A tyrosine sits in a loop of the target, a nucleotide-diphospho-sugar transferase domain-containing protein from a viral metagenome. It shares the binding site with helices bearing leucines, methionines and charged side chains.

Target sequence: MRVGVVMFYDDAIREYGDLTRQINELYCKKHELELICGREKTYANRHPAWERLPLILEHLKNYDYLVWIDADAFFYYHSINIIDFIQSNPVSDFLFSQDLGNRNLNTGIFVVKNTNYAHMFLQKWAYDEELFKTNPYPQWWDQGVLINMITYNTLDIHNHCSSYNYGVLQHFFKHELRSQKIKPFIIHLASWSKQERVLTAKMYLDMIKTNLVSLDTNKSEII

The starting minibinder has 64 residues, with two helices joined by a long acidic loop.

Starting sequence: QLTLEQFKEKYDETLKEYFPGFFDSDSSGSSDDDDDDDDDGVITLENLEEKYQLQYSLYLIALQ

A model of the two together, with the target as the first chain:
Amino acid sequence: MRVGVVMFYDDAIREYGDLTRQINELYCKKHELELICGREKTYANRHPAWERLPLILEHLKNYDYLVWIDADAFFYYHSINIIDFIQSNPVSDFLFSQDLGNRNLNTGIFVVKNTNYAHMFLQKWAYDEELFKTNPYPQWWDQGVLINMITYNTLDIHNHCSSYNYGVLQHFFKHELRSQKIKPFIIHLASWSKQERVLTAKMYLDMIKTNLVSLDTNKSEII
Amino acid sequence: QLTLEQFKEKYDETLKEYFPGFFDSDSSGSSDDDDDDDDDGVITLENLEEKYQLQYSLYLIALQ
């Protein structure tokens, strides 16, 4: 099984994108995954969040699965293997993550299977002009279009995807982190400040590099 | 595993590097429009302690 992890960031967010990329590279090395990092915009007049779609479409044919991760997210518990989630849902073309407290999805992390259906769905999601123009959630960019497509069961998506409850694939609320009652696979710094994102990623990398944290078991080494 | 105080000593300069407004007298720049509990870009003593506590919680989570 050939699995790739895909992320994108432009120069505007390079300060934390370079850091999360390094963390995610360590995760990919551990699990024999390939990291694909896009830097070049392809849409003329869209927010950089849209770039996940053409980047996934460009690379999907070379893999059995692609895993999308936002640039403000990174793998935290590296002992948890994304392949276990894939093997639990081998029929689905898409594995999505739900947002807490609502029916909507959060695209900070999702999995795409290399199928004819997935290519067709991605093409419509990325390039259908009517879906773009009528996006009821333009403030959520490509995610807003996806939520709309799911609401109206576009291309029969309900028979082609599975969703994990919030907290299975990702966590993003600060109060959960402060509680210390979670074991996060991915921490997604959604709505965090740029400075907080940089600090958090930088400190996690330093904890790894100085052996305060071990990526093998996510347990402290005896110091 | 570090205590909170040891953690603060190790990361004090790093945190202050990214939140320098704590030691600047002028933070009249644009306001934070965050609708979250958290403050970004401007550091007070209370906010600085909250940021240490959050990062220390992440450290403890990583040890689990």
């Amino acid at each position: 099984m050939r699995v790739g992890v895909v992320m994108f960031y432009d120069d505007a967010i390079r300060e934390y994108g370079d850091l999360t990329r390094q963390i995610n590279e360590l995760y990919c090395k551990k699990h024999e995954l390939e990291l694909i990092c896009g830097r070049e915009k392809t849409y003329a007049n869209r927010h950089p969040a849209w770039e996940r779609l053409p980047l996934i479409l460009e690379h999907l044919k070379n893999y059995d699965y692609l895993v999308w991760i936002d640039a403000d997210a990174f793998f935290y518990y590296h002992s948890i293997n994304i392949i276990d989630f894939i093997q639990s849902n081998p029929v689905s073309d898409f594995l999505f993550s739900q947002d807490l407290g609502n029916r909507n999805l959060n695209t900070g992390i999702f999995v795409v299977k290399n199928t004819n259906y997935a290519h067709m769905f991605l093409q419509k999601w990325a390039y259908d002009e009517e879906l773009f123009k009528t996006n009821p959630y333009p403030q959520w960019w490509d995610q807003g279009v996806l939520i709309n497509m799911i609401t109206y069961n576009t291309l029969d998506i309900h028979n082609h995807c599975s969703s994990y409850n919030y907290g299975v694939l990702q966590h993003f609320f600060k109060h959960e982190l402060r509680s210390q009652k979670i074991k996060p696979f991915i921490i997604h710094l959604a709505s965090w400040s740029k400075q907080e994102r940089v600090l958090t990623a930088k400190m996690y990398l330093d904890m790894i590099k100085t052996n305060l944290v071990s990526l093998d078991t996510n347990k402290s080494e005896i110091i | 595993q570090l205590t909170l105080e040891q953690f603060k000593e190790k990361y004090d300069e790093t945190l202050k590097e990214y939140f320098p407004g704590f030691f600047d007298s002028d933070s009249s720049g644009s306001s934070d429009d965050d609708d979250d509990d958290d403050d970004d870009g401007v550091i007070t003593l209370e906010n600085l302690e909250e940021k240490y506590q959050l990062q220390y919680s992440l450290y403890l989570i990583a040890l689990q």

Every structure and outcome here is computed, not measured. Residues numbered above 64, including that tyrosine, Tyr76, belong to the target; the rest are the binder's unless marked otherwise. Each step mutates the working design, the best so far, and only improvements are carried forward.

Step 1. What does L58V/L60E do? In the second helix, Leu58 rests against Leu177 and hydrogen-bonds through its backbone to Tyr76, while Leu60 touches Gln180.

Prediction: The pair is computed to be strongly unfavorable, leaving no reliable binding arrangement. Valine is shorter and less suited to helices, and glutamate adds charge, so either could be responsible.

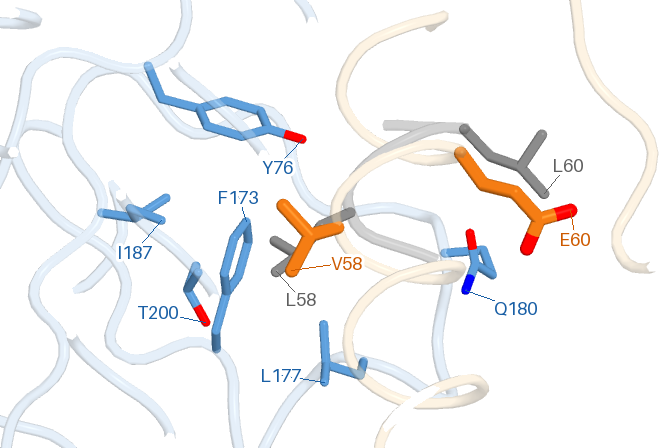
L58V/L60E, with old side chains gray, new ones orange, and target residues including Tyr76, Leu177 and Gln180 blue. In every panel, a dashed line is a polar contact in that particular model; the discussion ignores those that don't recur across predictions.

Step 2. How does F7L/L15N/D39E fare? In the first helix, Phe7 meets Met203 and Met207, and Leu15 meets Leu199. The loop's Asp39 grazes Glu196.

Prediction: These mutations are predicted to impair binding greatly, and the binder's placement becomes uncertain. A smaller residue at 7 and a polar one at 15 probably erode the helix's hydrophobic face.

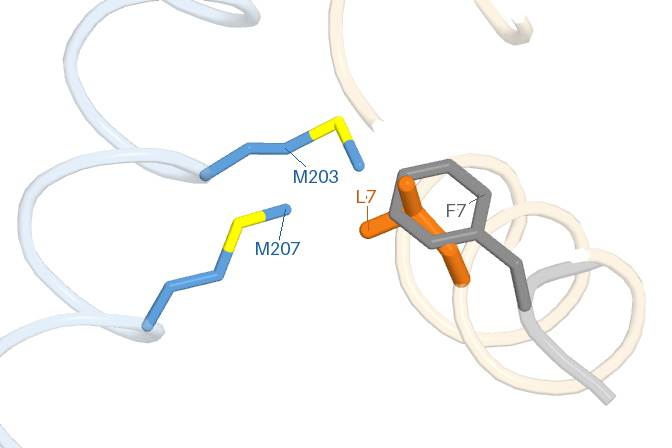
F7L beside target Met203 and Met207.

Step 3. What about F7Y/K51I? Phe7 lies against both methionines, and Lys51, in the second helix, forms a salt bridge with Glu196.

Prediction: The combination is computed to be unfavorable. The binder shifts, Tyr7 keeps only Met203, and Ile51 finds no lasting partner. Losing the salt bridge plausibly contributes.

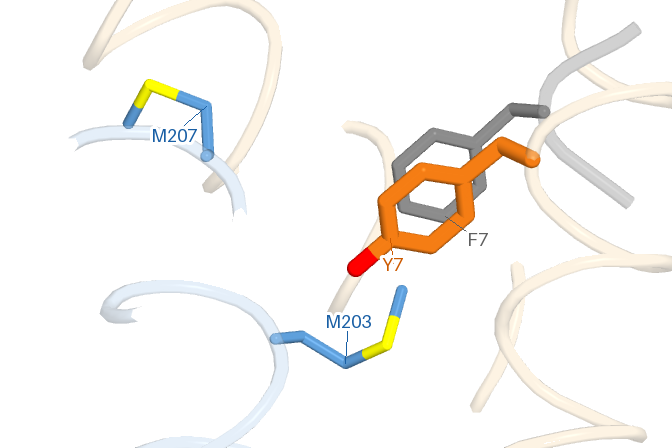
F7Y with target Met203 and Met207.

Step 4. What follows from K10L/G41S? Lys10, in the first helix, pairs with Asp206 and touches Leu212; the loop's Gly41 has no stable contact.

Prediction: This pair is predicted to improve binding and joins the working design. Ser41 makes a backbone hydrogen bond to Ser193, while Leu10 only brushes Met203 and Leu212. Tyr11 trades Asp206 for Leu199, and Thr14 gains Leu199 and Lys202. Serine may steady the loop, or the helix may sit better; the effects cannot be separated.

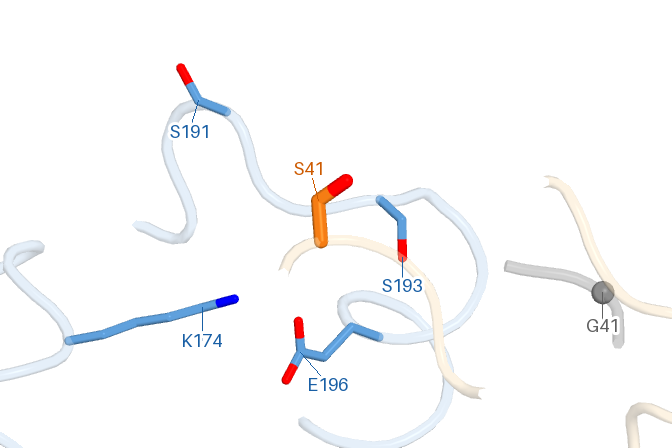
G41S near target Ser191, Ser193 and Glu196, with the old binder overlaid on the new pose.

Step 5. How does L60T/I61L affect binding? Leu60 touches Gln180. Ile61 nestles among Tyr76, Tyr77, Leu177, Gln180 and Pro184, its backbone hydrogen-bonded to Tyr77.

Prediction: The change is computed to be unfavorable. Thr60 makes no steady contact, and Leu61 touches only Lys183. Isoleucine's branching near the backbone may fit this pocket better than leucine's shape, despite their equal size.

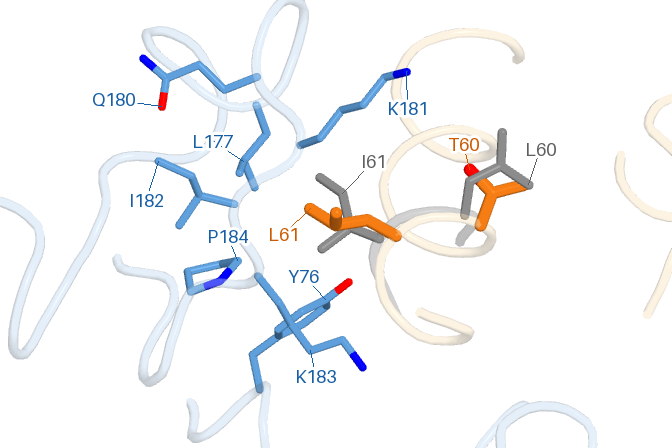
L60T/I61L amid target Tyr76, Gln180, Lys183 and Pro184.

Step 6. What happens with E17R/S41A/L58D? Glu17, in the first helix, skims Lys202; Ser41 bonds to Ser193; Leu58 engages Tyr76 and Leu177.

Prediction: The trio is predicted to impair binding severely, and no dependable complex emerges. Aspartate at 58 is a likely culprit, since burying charge against leucine is costly.

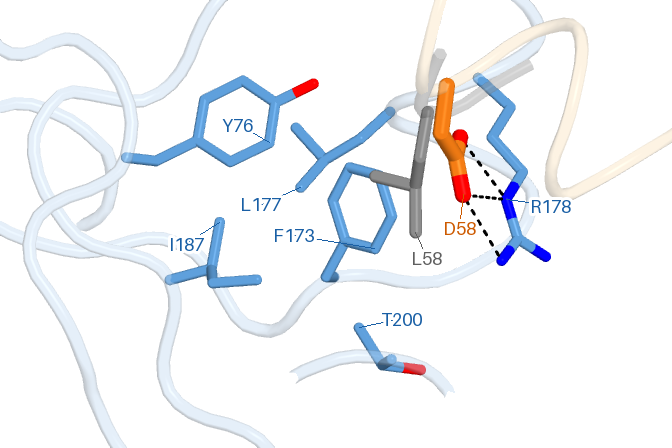
L58D among target Tyr76, Phe173 and Leu177.

Step 7. Where does F7M/L54N/Y59W lead? Phe7 now touches Met203. In the second helix, Leu54 lies against Lys174 and Trp192, and Tyr59 against Met207 and Val213.

Prediction: The result is computed to be highly unfavorable, with the binder's position unresolved. Asparagine may sacrifice hydrophobic contact, and tryptophan may crowd its neighbors.

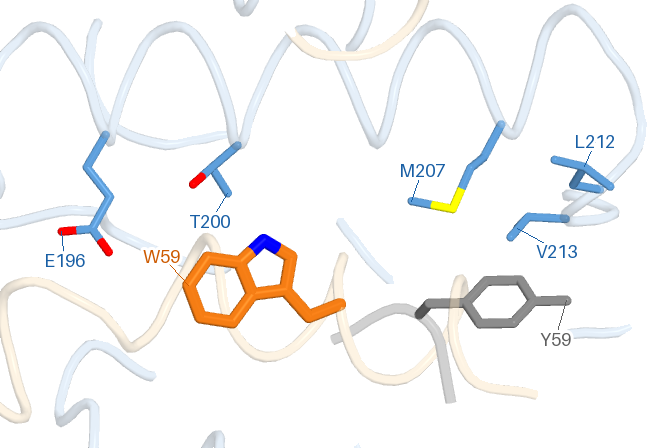
Y59W overlaid on the earlier design's pose, near target Met207, Leu212 and Val213.

Step 8. What does T14F/I43D/L63M bring? Thr14 contacts Leu199, Lys202 and Met203. The loop's Ile43 touches Gln195, Glu196 and Leu199, with a backbone hydrogen bond to Gln195. Near the binder's end, Leu63 grazes Leu212 and Val213.

Prediction: Together they are predicted to impair binding greatly. No trustworthy arrangement results; phenylalanine may be too bulky, and Glu196 may repel Asp43.

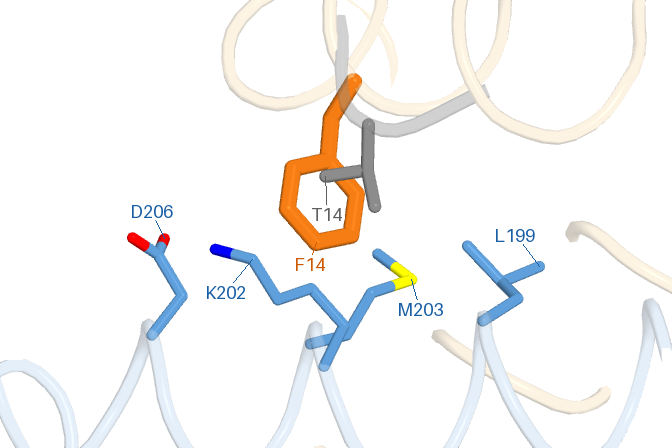
T14F beside target Leu199, Lys202 and Met203.

Step 9. And T14M/F19S? Thr14 faces Leu199, Lys202 and Met203, while Phe19, just past the first helix, covers Gln195, Val198 and Leu199.

Prediction: This pair is computed to be strongly unfavorable, and the binder cannot be placed reliably. Removing the ring probably uncovers hydrophobic surface, though methionine could also crowd position 14.

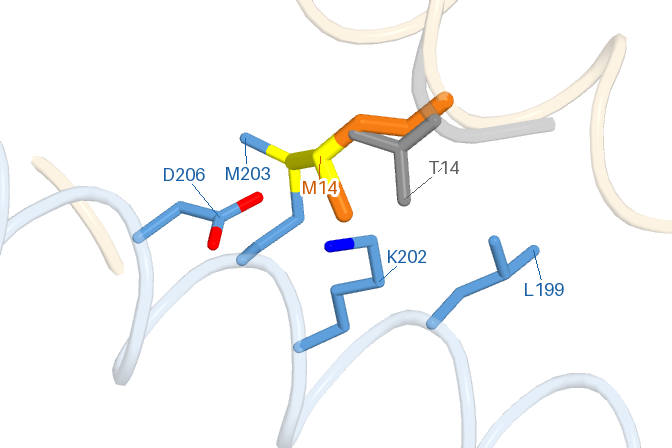
T14M with target Leu199, Lys202 and Met203.

Step 10. What comes of L58Q/Y59F? Leu58 engages Tyr76 and Leu177, and Tyr59 rests on Met207 and Val213.

Prediction: The mutations are predicted to impair binding sharply. The binder moves: Gln58 meets Phe173, Phe59 meets Tyr76, Phe173 and Met207, and Ile43 loses its hydrogen bond. A polar amide may be poorly suited to leucine's hydrophobic seat.

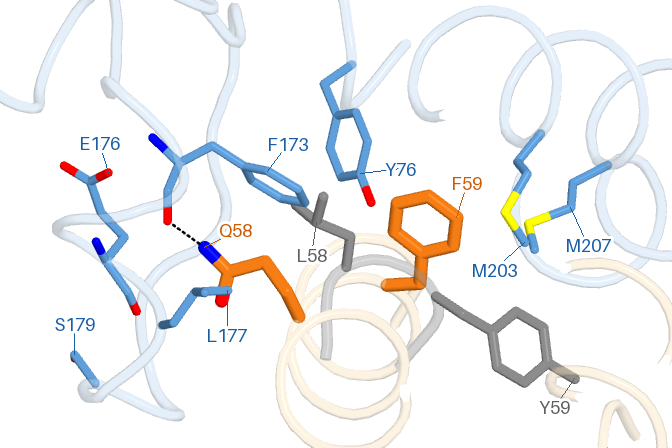
L58Q/Y59F among target Tyr76, Phe173, Leu177 and Met207.

Step 11. How does L2I/I43L compare? Leu2, ahead of the first helix, touches Leu212; Ile43 spans Gln195, Glu196 and Leu199.

Prediction: The swap is computed to be very unfavorable. Ile2 retains Leu212, but Leu43 keeps only Gln195, without the hydrogen bond. That suggests shape matters at 43, although the mutation is not tested alone.

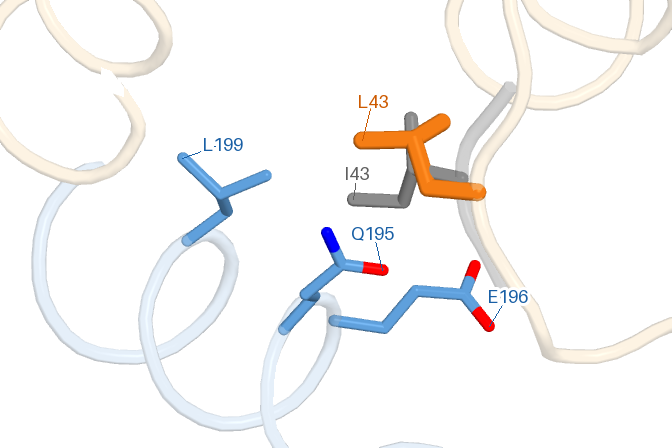
I43L beside target Gln195, Glu196 and Leu199.

Step 12. What is the effect of F19V/A62I? Phe19 covers Gln195, Val198 and Leu199. Ala62, late in the second helix, touches Tyr76 and Val213, its backbone bonded to Asn218.

Prediction: This change is predicted to impair binding greatly. Val19 hardly reaches Gln195. Ile62 adds Tyr77 but loses the Asn218 bond, and Ser57 lets go of Gln180. Too little bulk at 19, too much at 62, or both may be responsible.

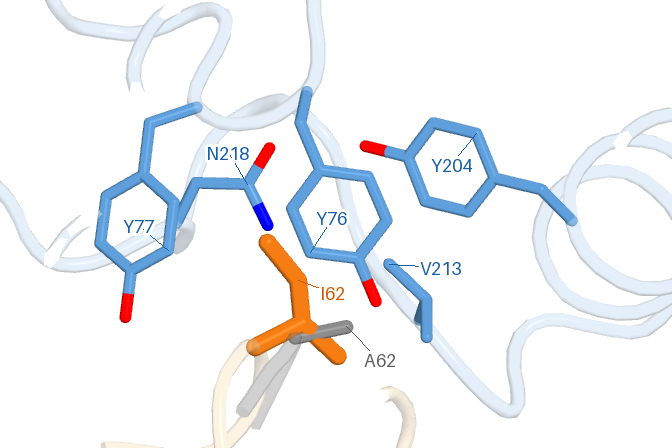
A62I among target Tyr76, Tyr77, Val213 and Asn218.

Step 13. What about T14D/A62W? Thr14 sits against Leu199, Lys202 and Met203, and Ala62 against Tyr76 and Val213.

Prediction: The pair is computed to be highly unfavorable, yielding no credible complex. Aspartate may suit its hydrophobic neighbors poorly despite the nearby lysine, and tryptophan probably lacks room.

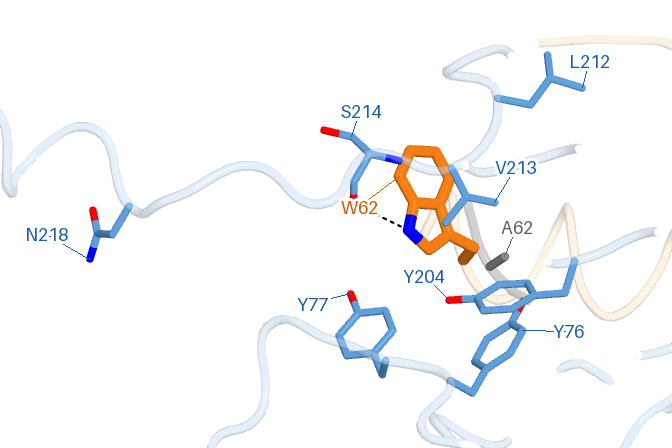
A62W near target Tyr76, Tyr204 and Val213.

Step 14. How does K51Q/L58A/L63M fare? Lys51 pairs with Glu196 but lies near the similarly charged Lys174. Leu58 engages Tyr76 and Leu177; Leu63 skims Leu212 and Val213.

Prediction: These mutations are predicted to impair binding severely. Gln51 hydrogen-bonds to Glu196, Ala58 keeps both partners and adds Phe173, and Met63 rests on Val213. The contacts hardly explain so large a loss, though the missing salt bridge and alanine's smaller volume may contribute.

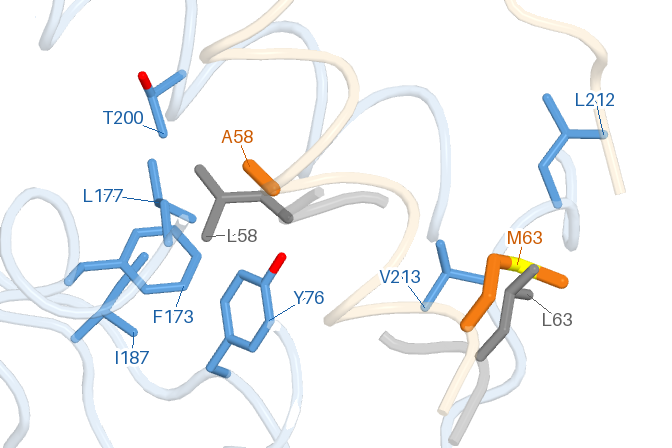
L58A/L63M with target Tyr76, Phe173, Leu177 and Val213.

Step 15. What does F19Y/D32S/E50D do? Phe19 covers Gln195, Val198 and Leu199. Neither Asp32 in the loop nor Glu50 in the second helix has a steady partner.

Prediction: The trio is computed to be favorable and enters the working design. Tyr19 retains Gln195 and Leu199, Ser32 brushes Ser193, and Asp50 forms a salt bridge with Arg178. That bridge is a plausible source of the gain, but no variant isolates it.

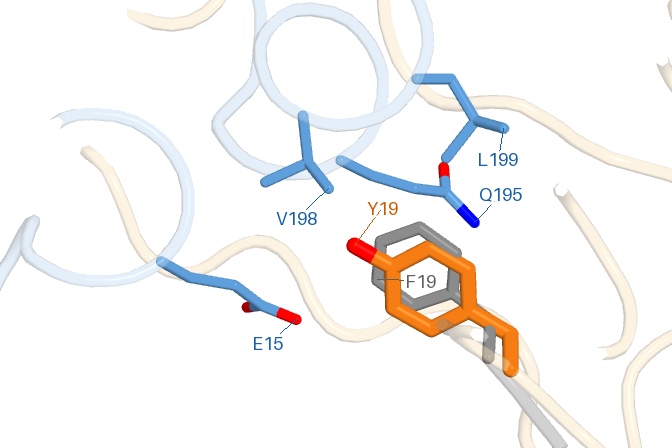
F19Y beside target Gln195, Val198 and Leu199.

The best design overall carries K10L/F19Y/D32S/G41S/E50D and is predicted to bind far better than the start, with a confidently modelled interface.

Final sequence: QLTLEQFKELYDETLKEYYPGFFDSDSSGSSSDDDDDDDDSVITLENLEDKYQLQYSLYLIALQ

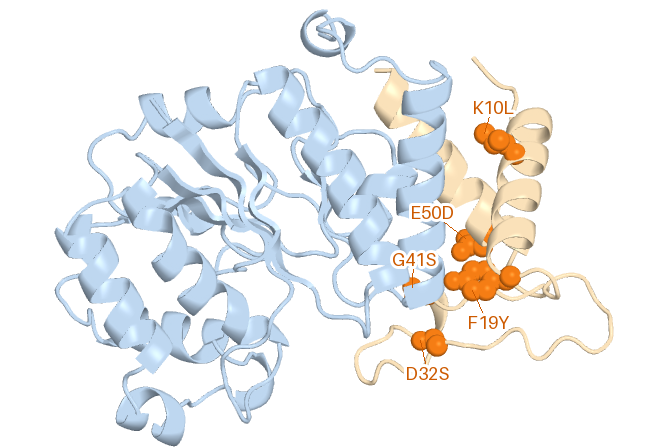
The whole final complex, target pale blue and binder pale orange, with side chains that differ from the start as orange spheres.

Because mutations always come in groups here, preferences at single positions remain inferences. Along the target helix bearing Leu199 and Met203, the predictions favor a largely hydrophobic face: Phe7, Tyr11, Leu15, a compact Thr14 and an aromatic ring at 19. In the binder's loop, they favor serine at 41 beside Ser193 and isoleucine at 43. On the second helix, they favor leucines at 54 and 58, tyrosine at 59, isoleucine at 61 and a small alanine at 62 against Tyr76, with Asp50 and Lys51 complementing Arg178 and Glu196.

The predictions argue against putting polar side chains in hydrophobic seats, shrinking 19 or 58, enlarging 14 or 62, and treating leucine as interchangeable with isoleucine at 43 or 61.